# A nanobody against a Calditrichota ferredoxin

The surface that this nanobody covered was made mostly of loops. One carried cysteines and a tryptophan, another presented a leucine beside an arginine, and a third stretch ran along the tail of the chain. They belonged to our target, a ferredoxin from a Calditrichota bacterium.

Target sequence: MDPASFYYYFKIVMKKFNVTLILPDEKQYTLQVPEDQHILDIALKAGIDLPYSCLQGWCLSCAAKIIRGTINQEDSLRYFEEDRKEGFALLCTGKPESDLVLRTHANEEMRNSRQKLKLPHPKGKWGH

Starting nanobody: EVQLVESGGGLVQAGGSLRLSCVASGITLDDNYVAWYRQPPGNERDWVATILDDDTYYADSVKGRFTVSRDNAKNTLYLQMNSLEPEDTATYYCWDADDLIWGQGTLVTVSS

In silico complex, binder last:
């Protein structure tokens, strides 16, 4: 392989990050998630039972609390800078920008944060 | 009581058109996030189209072919589906984010 081909090949190799999910029973899973993939998709394919509904970054069903790391939320219909400052992520539209540690099942916590900040939020009950 | 009822599904040839309806009772569809989702046979539920605060959004796979709209007088959400492809075969569901509730679904089958 000549130097130019090697350099080009190396530049297009997609980064992957370790994403650790901490569930309510304190069980932990670590997944390798490509930087261009949604965390929820990878988790569901791995057999991890996580809540979701709208898949568009609105209903908060997939909400998680960020313990460590940074996350891209550009695919979300309604993700506010205040959500980031309060340390929330939406897994259905979230892509890793670093290794991540996330506490799942944060939907009520994120809704409470939205209410306190007078931001739009769902008002109904989450089903199983 | 909130209820969402989809209708208008059926069998259609590729290249054809269908219009789906979702009639709501117990809520108004003019408030917030209302959307169409679909579940292909043996697959996970996918997002299709949304009305949020009178703006419309579409999945890349349906842009230019599908149109979501709302008739407030009839409390009804519509999905106009044109240029249908076999990959559009799915059960289509209406979703209301304010009440976090789904309709029963209406089956669309697109044959080659």
């Amino acid at each position: 392989m000549d130097p130019a081909s090697f350099y080009y090949y190396f530049k297009i190799v997609m980064k992957k990050f370790n994403v650790t999910l901490i569930l309510p029973d304190e069980k932990q899973y670590t997944l390798q998630v490509p930087e261009d993939q949604h965390i929820l998709d990878i988790a569901l394919k791995a057999g991890i039972d996580l809540p979701y509904s709208c898949l568009q970054g609105w209903c908060l069903s997939c909400a998680a609390k960020i313990i460590r790391g940074t996350i891209n939320q550009e695919d979300s219909l309604r993700y506010f800078e205040e959500d980031r400052k309060e340390g929330f992520a939406l897994l259905c539209t979230g892509k890793p920008e670093s290794d991540l540690v996330l506490r799942t099942h944060a939907n009520e916590e994120m809704r409470n944060s939205r209410q306190k900040l007078k931001l739009p939020h769902p008002k109904g009950k989450w089903g199983h | 009581e909130v209820q969402l009822v989809e209708s208008g599904g059926g069998l259609v040839q590729a290249g054809g058109s269908l219009r789906l309806s979702c009639v709501a009772s117990g809520i108004t569809l003019d408030d917030n996030y209302v959307a169409w989702y679909r579940q292909p046979p043996g697959n996970e539920r996918d997002w299709v189209a949304t009305i949020l605060d009178d703006d419309t959004y579409y999945a890349d796979s349906v842009k230019g072919r599908f149109t979501v709209s709302r008739d407030n007088a009839k409390n009804t959400l519509y999905l106009q589906m044109n240029s249908l492809e076999p990959e559009d075969t799915a059960t289509y569901y209406c979703w209301d984010a304010d009440d976090l509730i789904w309709g029963q679904g209406t089956l669309v089958t697109v044959s080659s």

Every structure here, and every effect on binding, came from computational prediction rather than measurement. Residues are numbered sequentially along each chain, not by an antibody scheme.

At the start, the binder's framework met the target's Ser53, Cys54 and Gln56. CDR1 lay against Trp58 and Leu77, CDR2 covered Leu77 and Arg78, and CDR3 reached from Ser53 and Trp58 to the tail, between Pro122 and Trp126. In each round, a script mutated the baseline, meaning the best design up to then.

## Round 1: Y57K and A97I

With Y57K and A97I, predicted affinity decreased. The binder's Tyr57, in CDR2, had rested on the target's Leu77, and Ala97, in CDR3, on Trp58. The mutant could not be placed reliably, so we had no new contacts to read. Losing a ring or crowding the tryptophan might have been responsible.

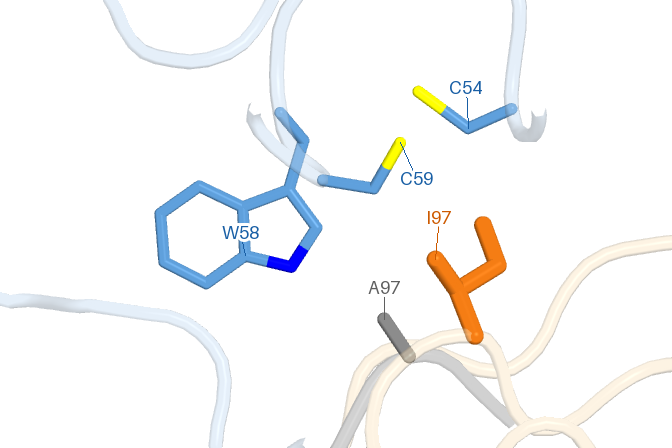
A97I near the target's Cys54, Trp58 and Cys59, with the old side chain gray, the new one orange and target residues blue. These views use one predicted model apiece and draw its polar contacts as dashes; some don't hold up in repeat predictions, and the text doesn't count them.

## Round 2: D99Y and L100F

Two CDR3 mutations, D99Y and L100F, increased predicted affinity. Leu100 had touched the target's Pro122, Gly124 and Trp126; phenylalanine kept these and added Cys59 and Lys125. Position 99 only grazed the tail, before and after. The broad ring plausibly filled this largely nonpolar site better, though neither mutation was tested alone. Both entered the baseline.

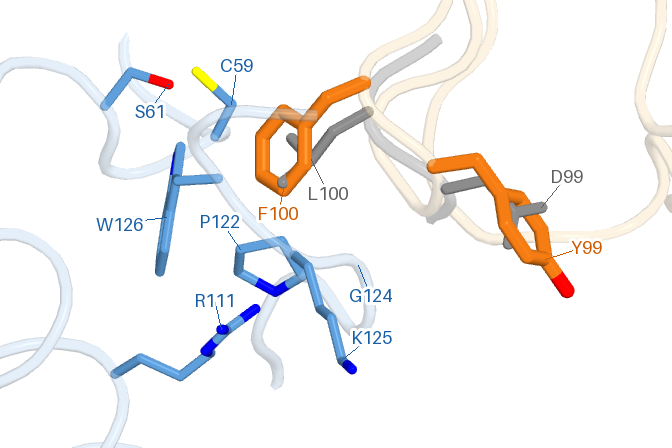
L100F and D99Y with target residues including Cys59, Pro122, Gly124 and Trp126.

## Round 3: Y33V and F100G

Predicted affinity decreased sharply with Y33V and F100G, and the binding mode became uncertain. In the baseline, CDR1's Tyr33 lay against the target's Cys54 and Trp58, while Phe100 bridged Cys59 and the tail. Removing both rings probably stripped nonpolar contact from separate parts of the interface.

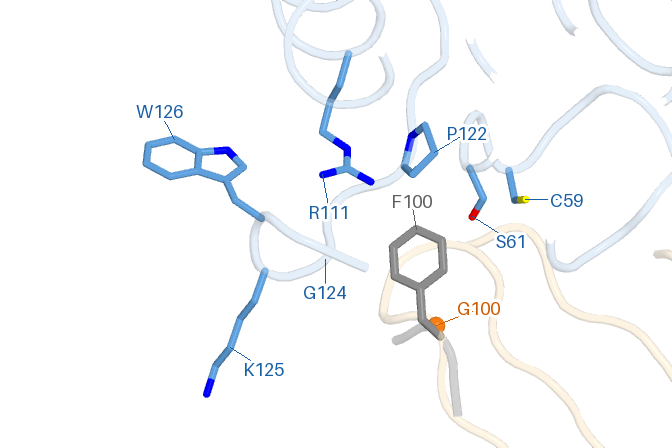
F100G near the target's Cys59, Pro122 and Trp126.

## Round 4: L52Y and F100I

Combining L52Y with F100I brought a large decrease in predicted affinity. CDR2's Leu52 had nestled among the target's Trp58, Leu77 and Arg78. No trustworthy complex emerged, but tyrosine may have been too bulky there, and branched isoleucine may have fitted the tail poorly.

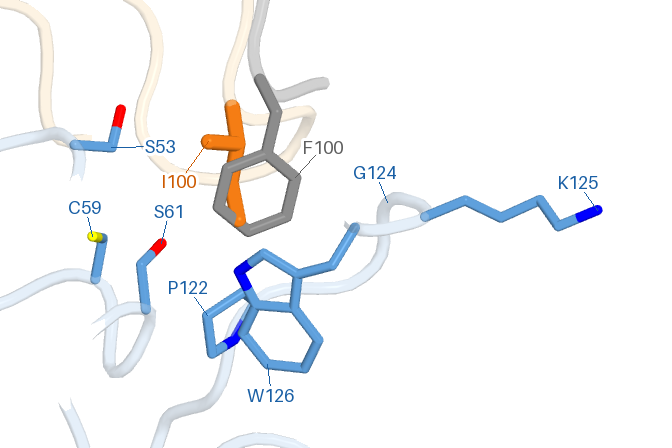
F100I beside the target's Cys59, Pro122 and Trp126.

## Round 5: D98N and F100N

D98N and F100N decreased predicted affinity greatly, leaving the nanobody without a dependable position. CDR3's Asp98 had formed a salt bridge with the target's Lys123 and a backbone hydrogen bond with Gly124. The pair removed that charge and put a small polar group in place of Phe100's ring, so the cost could not be divided.

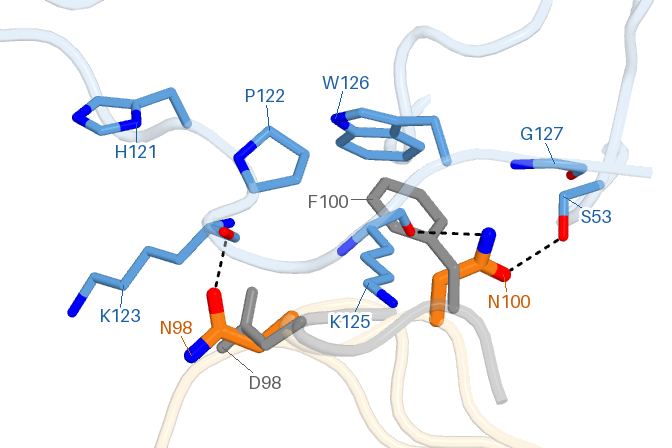
F100N and D98N along the target's Pro122, Lys123, Lys125 and Trp126.

## Round 6: Y57N and F100E

For Y57N with F100E, the decrease in predicted affinity was steep. Both rings had covered nonpolar groups on the target, Leu77 in one case and the Pro122 and Trp126 patch in the other. The new arrangement was unresolved, but burying a glutamate is generally costly.

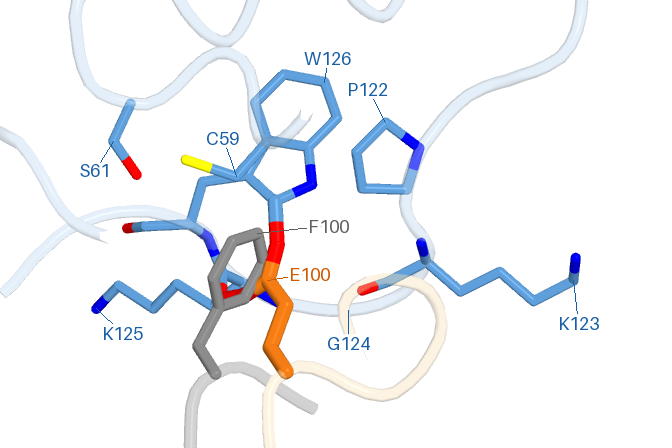
F100E near the target's Cys59, Pro122, Lys125 and Trp126.

## Round 7: Y57W and I101L

Y57W and I101L produced a large decrease in predicted affinity. The binder's Tyr57 had leaned on the target's Leu77, whereas Ile101 in CDR3 made no lasting contact. Both swaps were chemically mild, and with no credible model of the complex, the contacts offered no explanation.

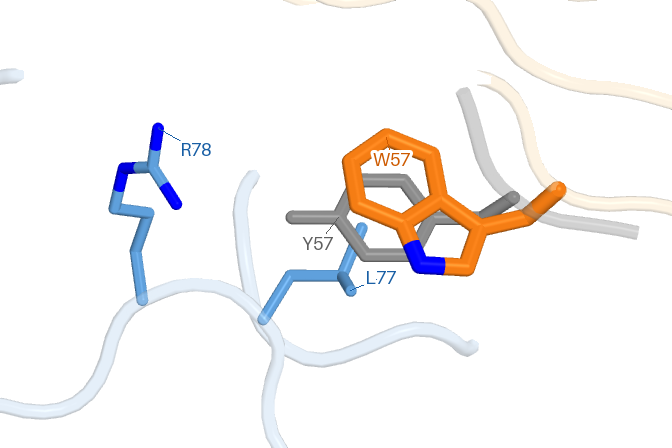
Y57W beside the target's Leu77 and Arg78.

## Round 8: L52Q and D98N

When L52Q accompanied D98N, predicted affinity decreased strongly. Again the placement was unreliable. A polar glutamine replaced the leucine next to the target's Trp58 and Leu77, perhaps weakening that nonpolar cluster, while position 98 gave up the charge that had paired with Lys123.

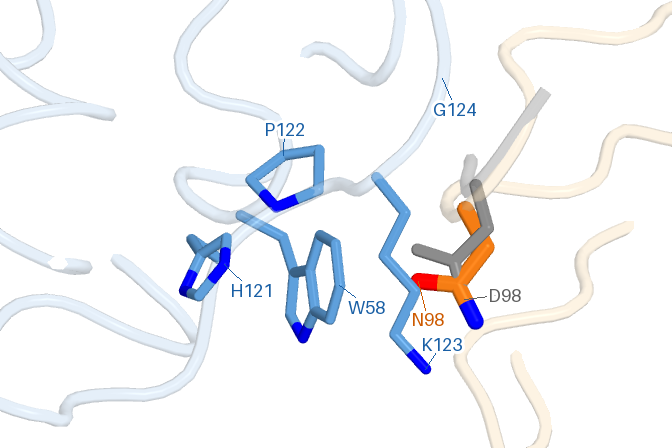
D98N near the target's Trp58, Lys123 and Gly124.

## Round 9: Y33V and D98L

Predicted affinity underwent a large decrease with Y33V and D98L, and no convincing complex formed in the model. Valine offered less surface than tyrosine to the target's Cys54 and Trp58, and leucine's side chain could make no polar bond with Lys123. Either might have mattered.

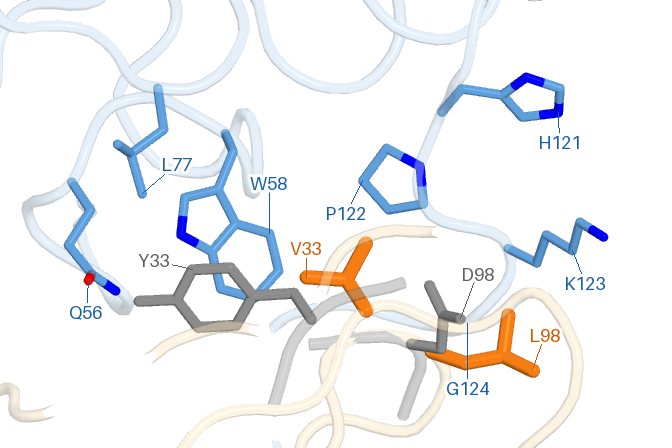
D98L and Y33V with target residues including Trp58, Leu77 and Lys123.

## Round 10: D55G and Y57K

The CDR2 pair D55G and Y57K decreased predicted affinity. Asp55 had brushed the target's Arg78, and glycine lost that touch; Lys57 still reached Leu77. The binder's Tyr33 gained a hydrogen bond to Arg78 but left Cys54, and Trp95 left Ser53. Removing an acid and adding a base near an arginine was probably unfavorable.

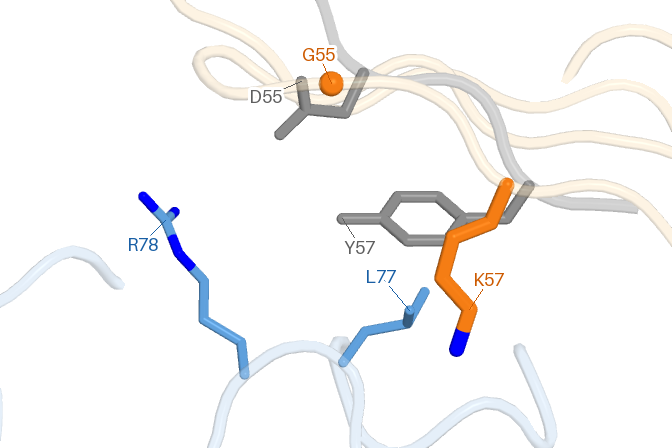
Y57K and D55G near the target's Leu77 and Arg78.

## Round 11: W95H and D98N

With W95H and D98N in CDR3, predicted affinity increased greatly. Trp95 had pressed against the target's Ser53, Cys54 and Cys59; the smaller histidine instead hydrogen-bonded to Ser53. Asn98 gave up the salt bridge but touched Trp58 and Lys123, kept the backbone bond to Gly124, and added hydrogen bonds to Lys123's backbone. The binder's Tyr99 also settled against Lys123.

Perhaps shedding bulk let the loop sit closer. D98N had accompanied decreases in rounds 5 and 8, so its partner mutation evidently mattered. Both changes were carried forward.

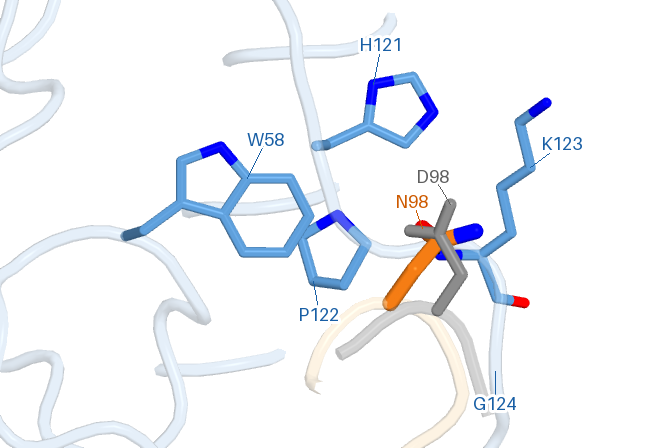
D98N with the target's Trp58, Pro122, Lys123 and Gly124.

## Round 12: L52Q and Y57H

L52Q and Y57H caused a large decrease in predicted affinity. Gln52 hydrogen-bonded to the target's Trp58 and Arg78 but lost leucine's contact with Leu77. Tyr57 had covered Leu77 and, in this baseline, hydrogen-bonded to Arg78; histidine did neither. Although the binder's Tyr33 picked up Leu77, the new contacts apparently could not replace CDR2's nonpolar cover.

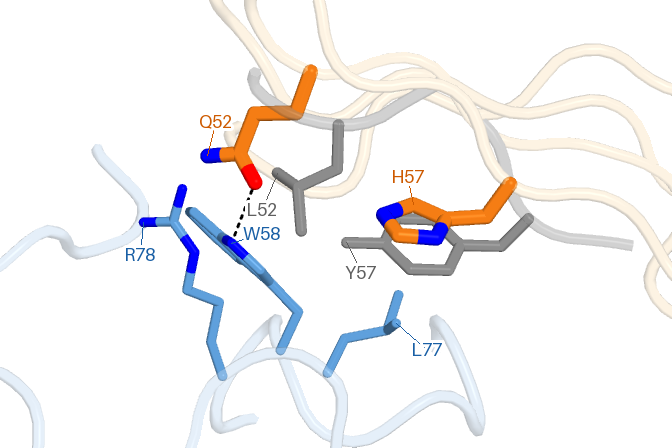
L52Q and Y57H around the target's Trp58, Leu77 and Arg78.

## Round 13: Y33V and N98D

Predicted affinity decreased when Y33V was paired with the reversion N98D. Tyr33 had spanned the target's Cys54, Gln56 and Trp58; valine reached only Trp58. Asp98 kept its backbone bonds to the tail, but the binder's residues 52, 97 and 98 all lost Trp58. That loosening seemingly outweighed new polar contacts, including a salt bridge from the binder's Asp31 to Lys123.

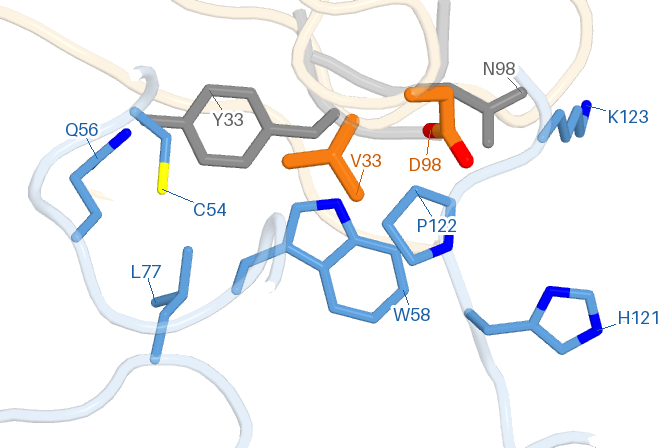
N98D and Y33V with target residues including Cys54, Gln56, Trp58 and Lys123.

## Round 14: L52P and D55T

Introducing L52P and D55T decreased predicted affinity. Pro52 touched the target's Arg78 and made a backbone hydrogen bond to it, but no longer met Trp58 or Leu77. Threonine removed the salt bridge that Asp55 now formed with Arg78. The nanobody shifted, bonding its Asp31 backbone to the tail while Tyr33 and Tyr37 lost their packing against Cys54, which suggested that CDR2 helped set its orientation.

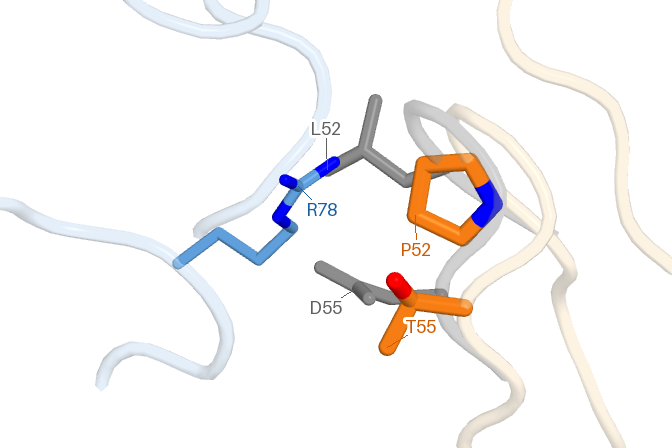
L52P and D55T near the target's Arg78, with the old binder laid onto the new pose.

## Round 15: Y57E and H95N

After Y57E and H95N, predicted affinity decreased steeply. Glu57 stayed against the target's Leu77 but lost tyrosine's hydrogen bond to Arg78, with no salt bridge despite its charge. Asn95, perhaps too short, only skimmed Ser53, where histidine had bonded. The binder's Ala97 also slipped off Trp58.

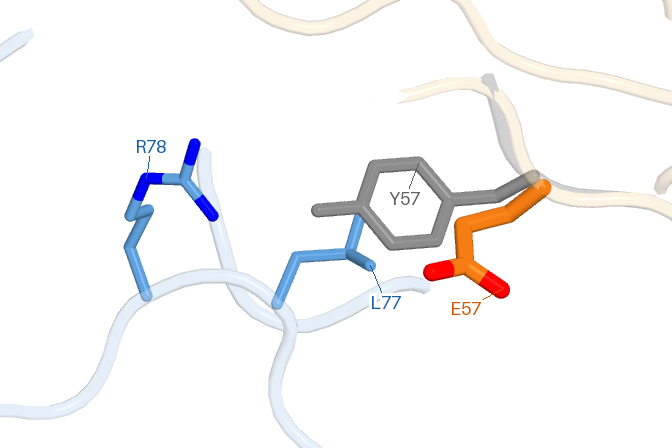
Y57E next to the target's Leu77 and Arg78.

## Round 16: L52F and A97L

L52F with A97L gave a large decrease in predicted affinity. Phe52 kept leucine's partners, and Leu97 added contact with the target's Cys54 and a backbone hydrogen bond to Trp58. However, the binder's Tyr33 lost Cys54, and Asn98 no longer lay against Trp58 or Lys123. The extra bulk may have displaced these neighbors.

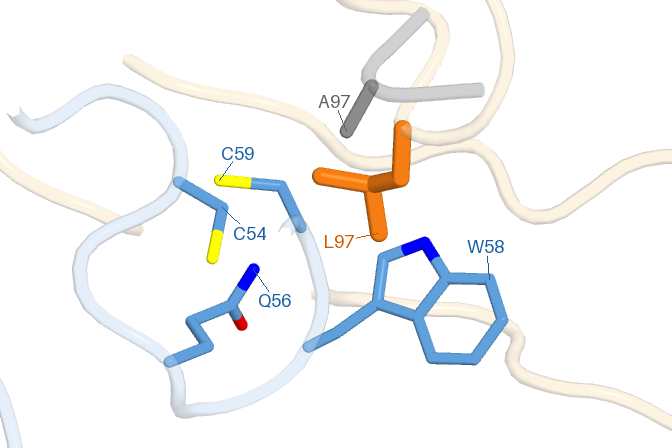
A97L among the target's Cys54, Gln56, Trp58 and Cys59.

## What this target wants from a binder

The best design came from round 11 and carried W95H, D98N, D99Y and L100F. Its modelled interface was confident, and its predicted affinity was far above that of the start.

Final nanobody: EVQLVESGGGLVQAGGSLRLSCVASGITLDDNYVAWYRQPPGNERDWVATILDDDTYYADSVKGRFTVSRDNAKNTLYLQMNSLEPEDTATYYCHDANYFIWGQGTLVTVSS

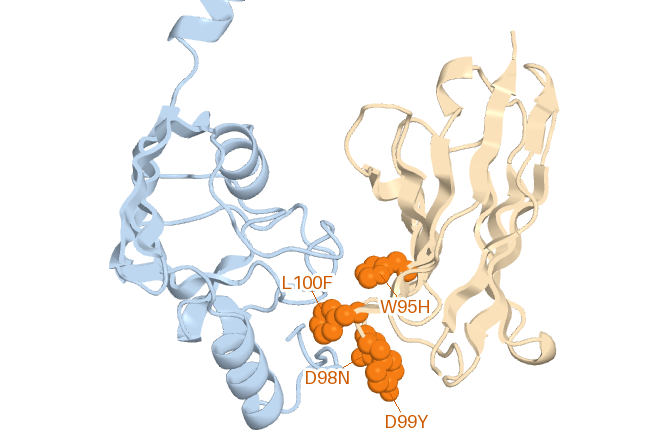
The final complex, with the target pale blue, the binder pale orange and the side chains that differ from the start as orange spheres.

Because mutations came in pairs, preferences at single positions remained inferences. At the target's tail, the predictions favored an aromatic ring at binder position 100 against Pro122 and Trp126, with Tyr99 beside Lys123. They also favored Asn98 bonding to the tail's backbone, in combination with His95 bonding to Ser53.

Around the target's Cys54, Gln56 and Trp58, they favored keeping Tyr33 and a small Ala97, supported by the unmutated framework residues Tyr37 and Trp47. At the target's Leu77 and Arg78, they favored a medium-sized nonpolar Leu52, the ring and hydroxyl of Tyr57, and the acids Asp53 and Asp55.

The predictions argued against small or polar residues at 100, added bulk at 52 and 97, and trading the nonpolar cover of Trp58 and Leu77 for extra hydrogen bonds.